# Designing a nanobody against a DUF1653 protein

A tyrosine sits in a loop just past a short helix of our target, the DUF1653 domain-containing protein from Luteolibacter luteus. Its ring offers a surface to lean on, and its hydroxyl offers hydrogen bonds. Every structure and binding outcome here comes from prediction, and none has been measured.

Target sequence: MADLRGAIRHYRVIRFTYEGRKYEAEPHELGRNPVTGTYEVRTWVRKGPDDDLPGWKTFHYWKMRALDVMPDRFLPRVAKPQTLEFAG

Starting nanobody: QVQLVESGGGLVQAGGSLRLSCAASGFTFPPKLMWWYRQAPGKEREWVAAIDYSNGITWYADSVKGRFTISRDNAKNTVYLQMNSLKPEDTAVYYCNVNEKVSFYYSNDYWGQGTQVTVSA

Numbering runs sequentially along each chain, without an antibody scheme. The tyrosine is the target's Y11, surrounded at the start by the binder's K32 and L33 from CDR1 and D52, I57 and W59 from CDR2. The binder's W35 and framework W47 meet the target's L75, while CDR3 reaches the strands carrying the target's E29 and E40.

Each step makes substitutions in the binder and is compared with the template, the best design so far.

## Step 1: L33→Q and D109→N

Q: Do L33→Q and D109→N cost us anything in binding?

A: No, predicted binding improves. In CDR1, L33 rests against the target's Y11 and P76. Glutamine keeps the proline contact and hydrogen-bonds to Y11, a plausible use for an amide beside a hydroxyl. In CDR3, D109 has no steady partner, and N109 only grazes the target's V78. Either substitution could contribute, and both enter the template.

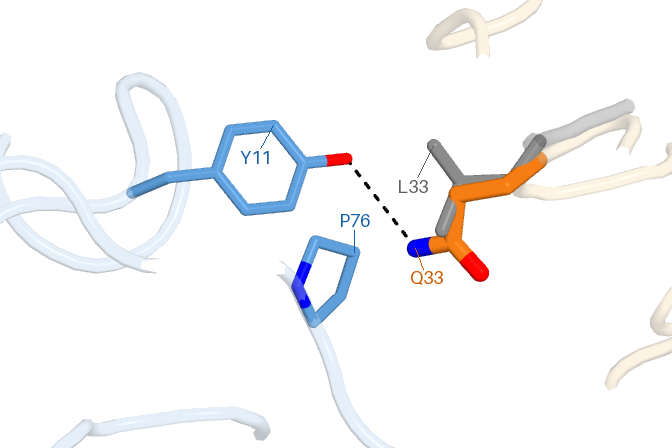
L33→Q beside Y11 and P76, with the old side chain gray, the new one orange and target residues blue. Dashes in these pictures mark polar contacts in a single prediction; the discussion ignores those that don't recur across predictions.

## Step 2: W59→M and Y106→L

Q: Is the W59→M, Y106→L variant affinity-enhancing, affinity-reducing or neutral?

A: Strongly affinity-reducing in the prediction, with no reliable placement on the target. W59 spans the target's Y11, L75 and P76 and hydrogen-bonds to the F74 backbone. Methionine has neither its broad ring nor its hydrogen-bond donor. Y106 in CDR3 only brushes the target's Q82, so losing the tryptophan is the likelier cause. The template stays.

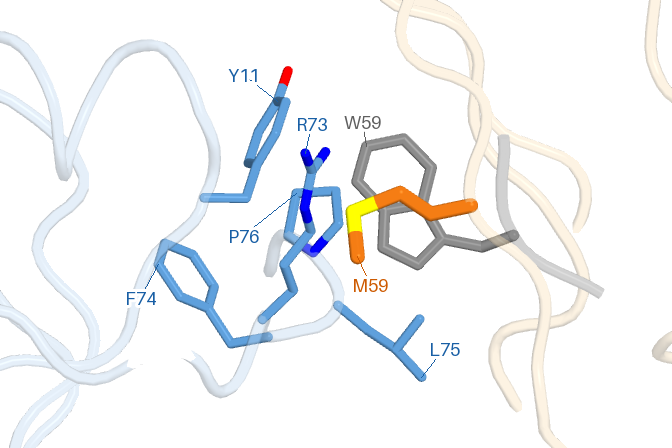
W59→M with the target's Y11, R73, F74, L75 and P76.

## Step 3: F104→I and Y105→G

Q: Gain, loss or no change from F104→I and Y105→G?

A: A large predicted loss, and the binding pose becomes uncertain. In CDR3, F104 lies across the target's E29, L30, G31, E40 and R42, among others, while Y105 hydrogen-bonds to E40 and touches L84. Removing both rings probably strips away much of the loop's grip, and glycine may also loosen it. Neither is kept.

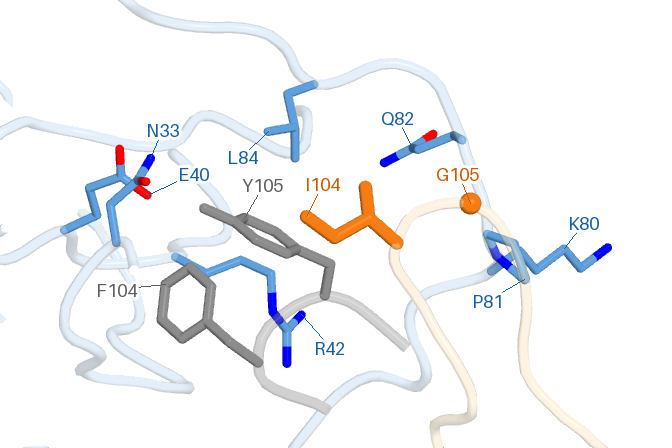
F104→I and Y105→G laid onto the template's pose, near the target's N33, E40, R42 and L84.

## Step 4: I57→P and N99→G

Q: Is there a price in binding for I57→P and N99→G?

A: Yes, a steep one is predicted, with no convincing complex. I57 nestles against the target's H10, Y11 and R73, whereas N99 in CDR3 hardly reaches V78. Proline restricts the backbone and glycine frees it, so either could distort its loop. We keep the template.

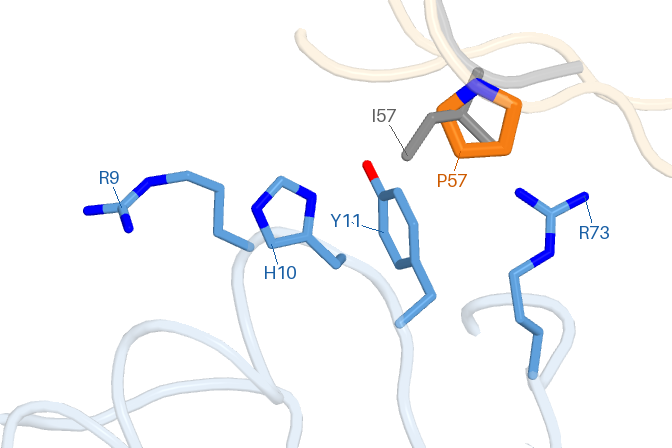
I57→P beside the target's R9, H10, Y11 and R73.

## Step 5: Y105→F and Y106→Q

Q: How should we classify Y105→F with Y106→Q: enhancing, reducing or neutral?

A: Affinity-reducing, as modelled. Without its hydroxyl, residue 105 loses the hydrogen bond to the target's E40 and only skims E40 and L84. Q106 gives up the faint contact with the target's Q82. The binder's K32 gains a hydrogen bond to Y11, apparently too little to compensate, and the template stands.

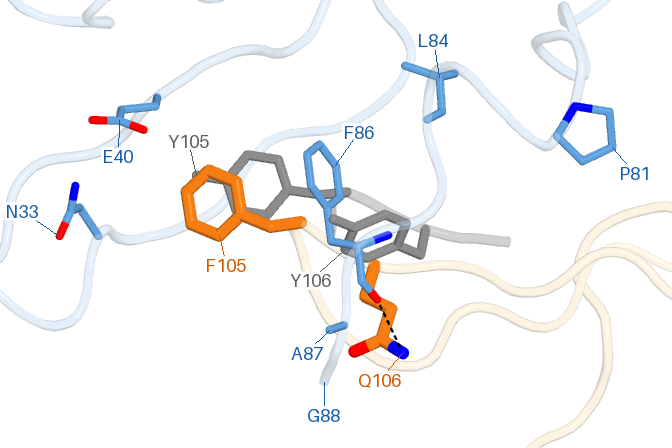
Y105→F and Y106→Q with target residues including N33, E40, P81 and L84.

## Step 6: Q33→L and Y105→F

Q: Gain, loss or no change from Q33→L and Y105→F?

A: A large computed loss. Leucine still touches the target's Y11 and P76 but cannot hydrogen-bond. F105 loses the bond to the target's E40 and drifts toward its N33 and P34, while the binder's I57 leaves H10. Step 5 shares Y105→F and suffers less, which hints that Q33 matters, though that step also alters residue 106. The template stays.

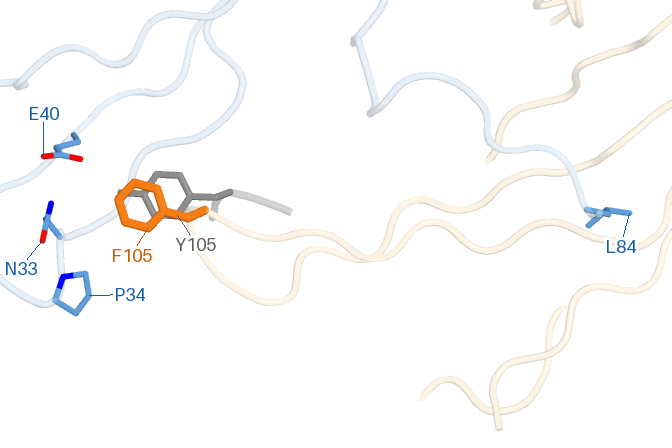
Y105→F among the target's N33, P34, E40 and L84.

## Step 7: D52→I and F104→L

Q: Do D52→I and F104→L cost us binding?

A: Yes, predicted binding falls sharply, and no dependable pose emerges. D52 touches and hydrogen-bonds to the target's Y11, and isoleucine cannot make that bond. Leucine at 104 offers less flat surface than phenylalanine for the target's E29–G31 stretch. Both are plausible causes, and neither is carried forward.

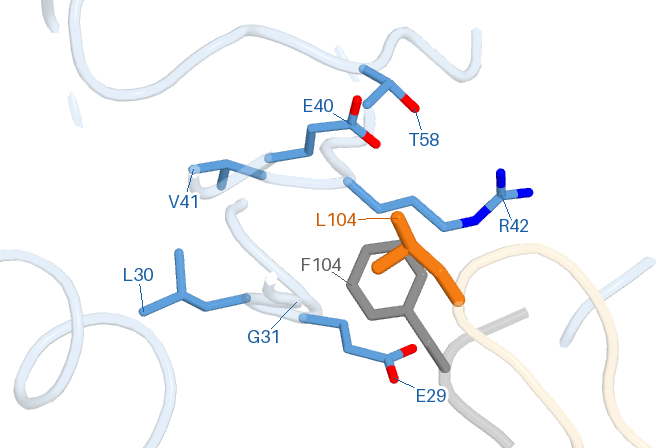
F104→L against the target's E29, L30, G31, E40 and R42.

## Step 8: I57→L and S107→R

Q: Does I57→L with S107→R enhance affinity, reduce it or leave it alone?

A: It reduces predicted affinity. L57 keeps the target's Y11 and R73 but loses H10. In CDR3, S107 only grazes the target's A79; arginine forms a salt bridge with E29 but also approaches the positive R42. Repulsion may offset the attraction. Although the binder's K32 gains a hydrogen bond to Y11, the template remains ahead.

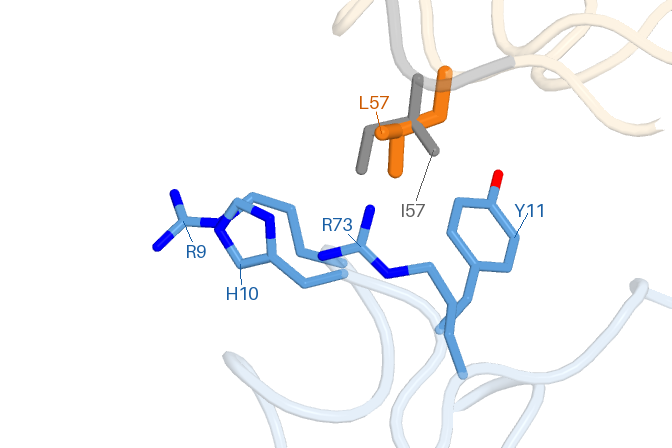
I57→L beside the target's R9, H10, Y11 and R73.

## Step 9: Q33→F and N109→V

Q: Gain, loss or no change from Q33→F and N109→V?

A: A heavy predicted loss, leaving the binder's position unresolved. Phenylalanine cannot reproduce Q33's hydrogen bond to the target's Y11 and may crowd the space beside P76. N109 has only slight contact with the target's V78, though valine could change the shape of CDR3. Both substitutions are dropped.

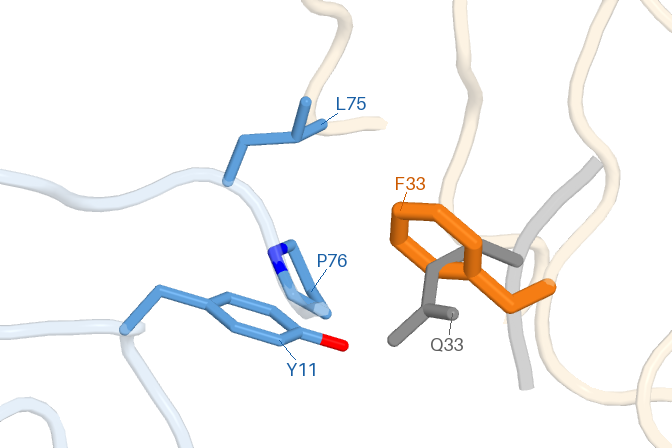
Q33→F with the target's Y11, L75 and P76.

## Step 10: S54→D and F104→W

Q: Do we give up any binding with S54→D and F104→W?

A: No, the prediction shows a gain. W104 retains the target's E29–G31 stretch, extends to its N33 and P34, hydrogen-bonds to E40 and makes a backbone hydrogen bond with R42. A larger ring with a polar NH seems to suit this broad, partly charged surface. The binder's Y105 switches its hydrogen bond from the target's E40 to N33, K32 gains one to Y11, and K101 comes near the like-charged R42.

Residue 54 in CDR2 has no steady contact before or after, so tryptophan is the likelier contributor, though it is not tested alone. Both enter the template, in which the binder's S107 and N109 pair backbone to backbone with the target's Q82–F86 stretch.

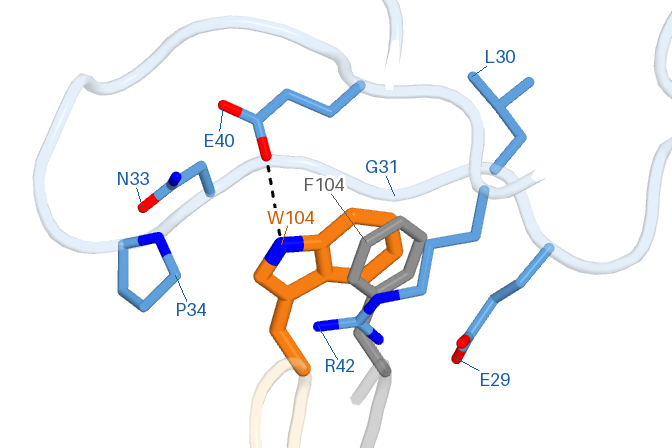
F104→W among the target's E29, L30, G31, N33, P34, E40 and R42.

## Step 11: I57→V and S107→G

Q: Which class fits I57→V with S107→G: enhancing, reducing or neutral?

A: Strongly affinity-reducing, by prediction. The shorter V57 keeps the target's R73 but loses Y11. G107 pairs with the backbone of the target's K80 instead of Q82 and L84, perhaps because glycine's flexibility lets the strand slip. The binder moves: N99 gains the target's V78, but Q33 no longer lies against Y11, and W104 loses P34 and its bond to E40. The template stays.

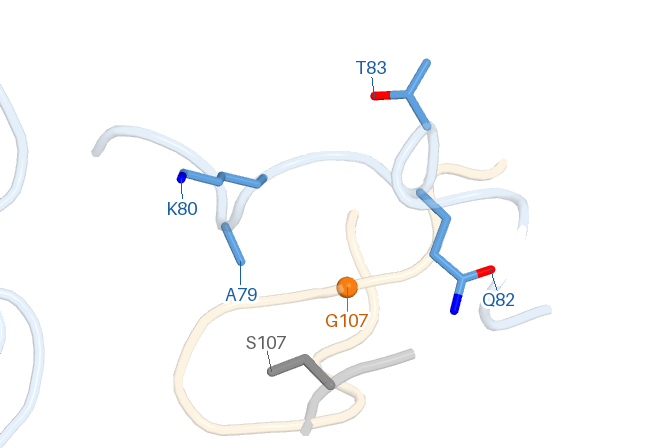
S107→G beside the target's A79, K80, Q82 and T83.

## Step 12: I57→K and Y110→D

Q: Gain, loss or no change from I57→K and Y110→D?

A: A large predicted loss, with no trustworthy pose. Lysine would put a positive charge beside the target's R73, where isoleucine supplies nonpolar contact. Aspartate removes the CDR3 ring that rests on the target's F86. Either mismatch could be responsible, and neither substitution is kept.

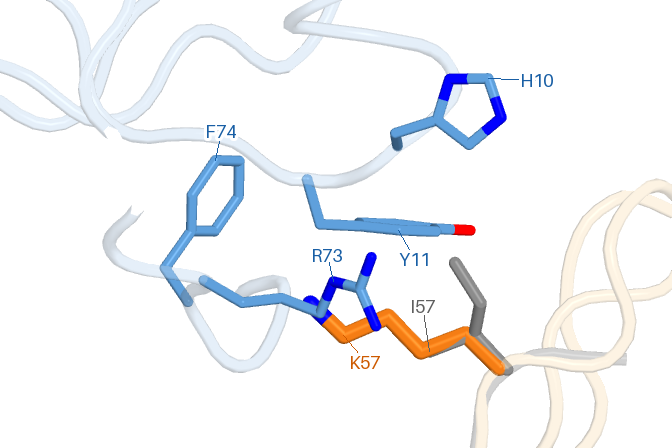
I57→K laid onto the template's pose, near the target's H10, Y11, R73 and F74.

## Step 13: K101→Y and Y105→T

Q: Do K101→Y and Y105→T cost us anything?

A: Yes, a great deal of predicted binding, and the docking becomes uncertain. Tyrosine at 101 in CDR3 would ease the repulsion from the target's R42 but forfeit the salt bridge to E29. Threonine is probably too short to replace Y105, which hydrogen-bonds to the target's N33 and covers its P34 and V35. We keep the template.

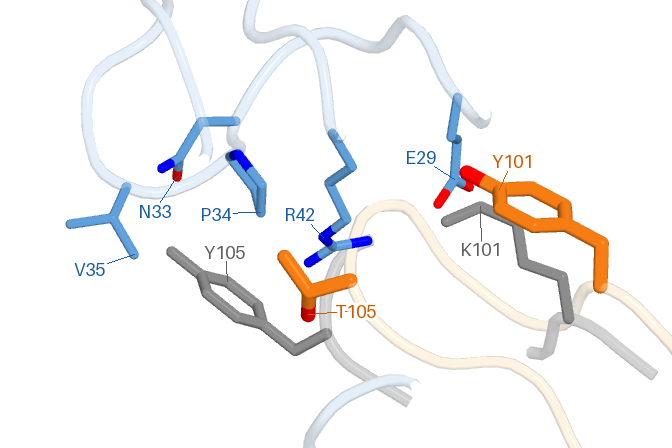
K101→Y and Y105→T laid onto the template's pose, with the target's E29, N33, P34, V35 and R42.

## Step 14: Q33→I and Y106→E

Q: Is the Q33→I, Y106→E variant enhancing, reducing or neutral?

A: Strongly reducing in modelled affinity. Isoleucine touches the target's Y11 and P76 but lacks the hydrogen bond, and E106 loses the tyrosine's contact with Q82. The pose changes, breaking S107's backbone pairing with the target's Q82 and L84 and separating the binder's N108 from F86. The damage thus spreads beyond the substituted sites, and the template stands.

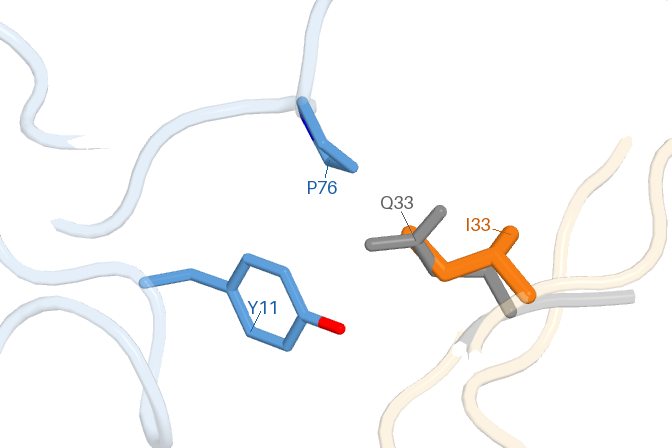
Q33→I beside the target's Y11 and P76.

## Step 15: Q33→T and I57→T

Q: Gain, loss or no change from Q33→T and I57→T?

A: A large computed loss, without a credible binding arrangement. Both positions touch the target's Y11. Threonine can hydrogen-bond, but at 33 it may lack glutamine's reach, and at 57 it offers less nonpolar surface to the target's Y11 and R73. Neither is retained.

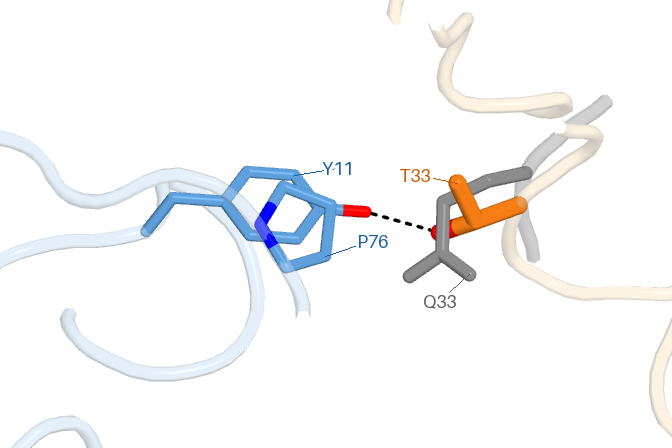
Q33→T beside the target's Y11 and P76.

## Step 16: Y105→N and N109→R

Q: Does binding suffer with Y105→N and N109→R?

A: Yes, predicted binding drops. N105 finds no steady partner where tyrosine meets the target's N33, P34 and V35. N109 touches the target's T83, hydrogen-bonds to E85 and pairs with the L84 and F86 backbone; R109 touches only V78, with no salt bridge to E85. The binder's K32 and Q33 also lose contacts with Y11. The template stays.

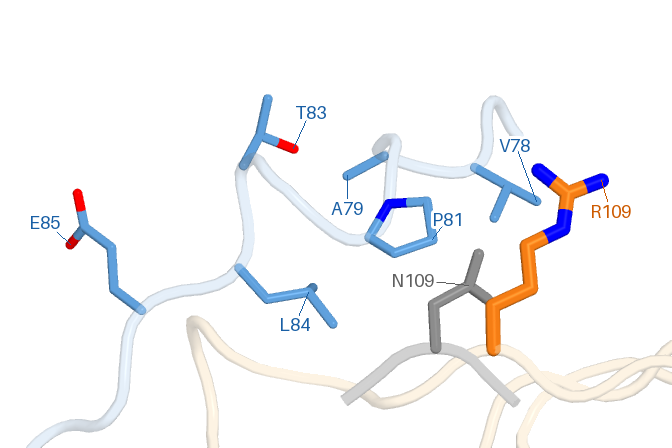
N109→R with the target's V78, T83, L84 and E85.

## Step 17: K101→R and Y106→F

Q: Should we call K101→R with Y106→F enhancing, reducing or neutral?

A: About neutral in predicted affinity. Arginine preserves both the salt bridge to the target's E29 and the unfavorable closeness to R42. Phenylalanine still leans on the target's Q82, suggesting that the hydroxyl at 106 is dispensable. The binder's Y37 gains contact with V78, but with no clear advantage the template stays.

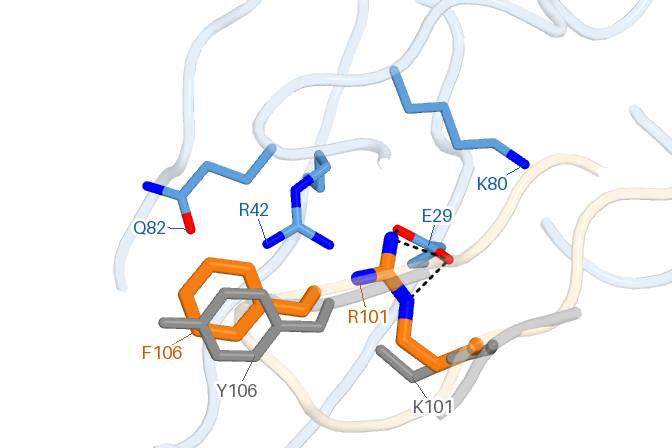
K101→R and Y106→F with the target's E29, R42, K80 and Q82.

## Step 18: Y105→D and Y106→R

Q: Gain, loss or no change from Y105→D and Y106→R?

A: A large predicted loss, and the binder cannot be placed with confidence. Charged side chains replace the rings that meet the target's N33–V35 stretch and Q82. These uncharged partners offer no salt bridge in return, which may explain the result. Both substitutions are discarded.

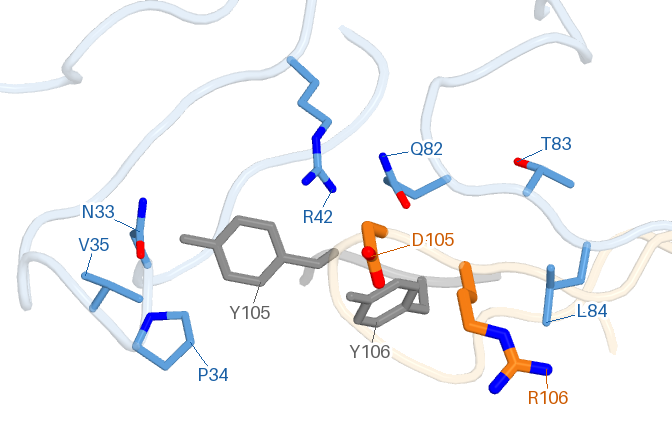
Y105→D and Y106→R laid onto the template's pose, near the target's N33, P34, V35 and Q82.

## Step 19: Y53→F and N55→L

Q: Do Y53→F and N55→L cost us anything in binding?

A: No, binding is predicted to improve. In CDR2, N55 hydrogen-bonds to the backbone of the target's R9, while leucine lies against R9 and H10. Arginine's hydrocarbon stem and histidine's ring can both accommodate a nonpolar neighbor, which may outweigh the lost bond and the binder's K32 leaving Y11. Residue 53 has no steady contact in either form, so the contacts cannot explain any part it plays. Both substitutions enter the template.

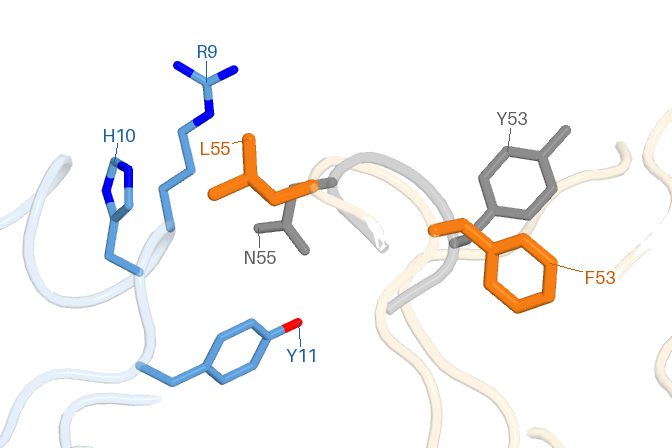
N55→L and Y53→F near the target's R9, H10 and Y11.

## The resulting design

The step 19 design is the best overall, with a confidently modelled interface and far better predicted binding than the start. It carries L33→Q, Y53→F, S54→D, N55→L, F104→W and D109→N. In this complex, the binder's D54 forms a salt bridge with the target's R9, and K32 hydrogen-bonds to the backbone of the target's H28.

Final nanobody: QVQLVESGGGLVQAGGSLRLSCAASGFTFPPKQMWWYRQAPGKEREWVAAIDFDLGITWYADSVKGRFTISRDNAKNTVYLQMNSLKPEDTAVYYCNVNEKVSWYYSNNYWGQGTQVTVSA

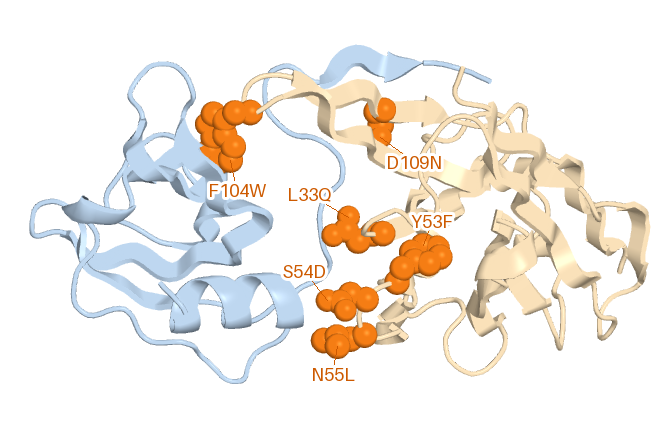
The whole final complex, with the target pale blue, the binder pale orange and side chains that differ from the start as orange spheres.

## What this target wants

Around the target's Y11, the predictions favor hydrogen-bonding partners with the right reach, the binder's Q33 and D52, enclosed by nonpolar I57 and a broad W59 that also covers F74–P76. At the target's neighboring helix, they favor leucine at binder position 55, with an acid at 54 able to meet R9.

On the strands around the target's E29 and E40, they favor a large aromatic with a hydrogen-bond donor at 104, tyrosine at 105 and a positive side chain at 101. Along the target's tail, they favor a ring at 106 against Q82, S107 and N109 pairing with the backbone, and Y110 against F86.

Because the substitutions come in pairs, each preference is an inference. The predictions argue against shrinking the aromatic anchors, making position 33 nonpolar, replacing I57, putting glycine or proline at these interface positions, and adding positive charge beside the target's R42 or R73.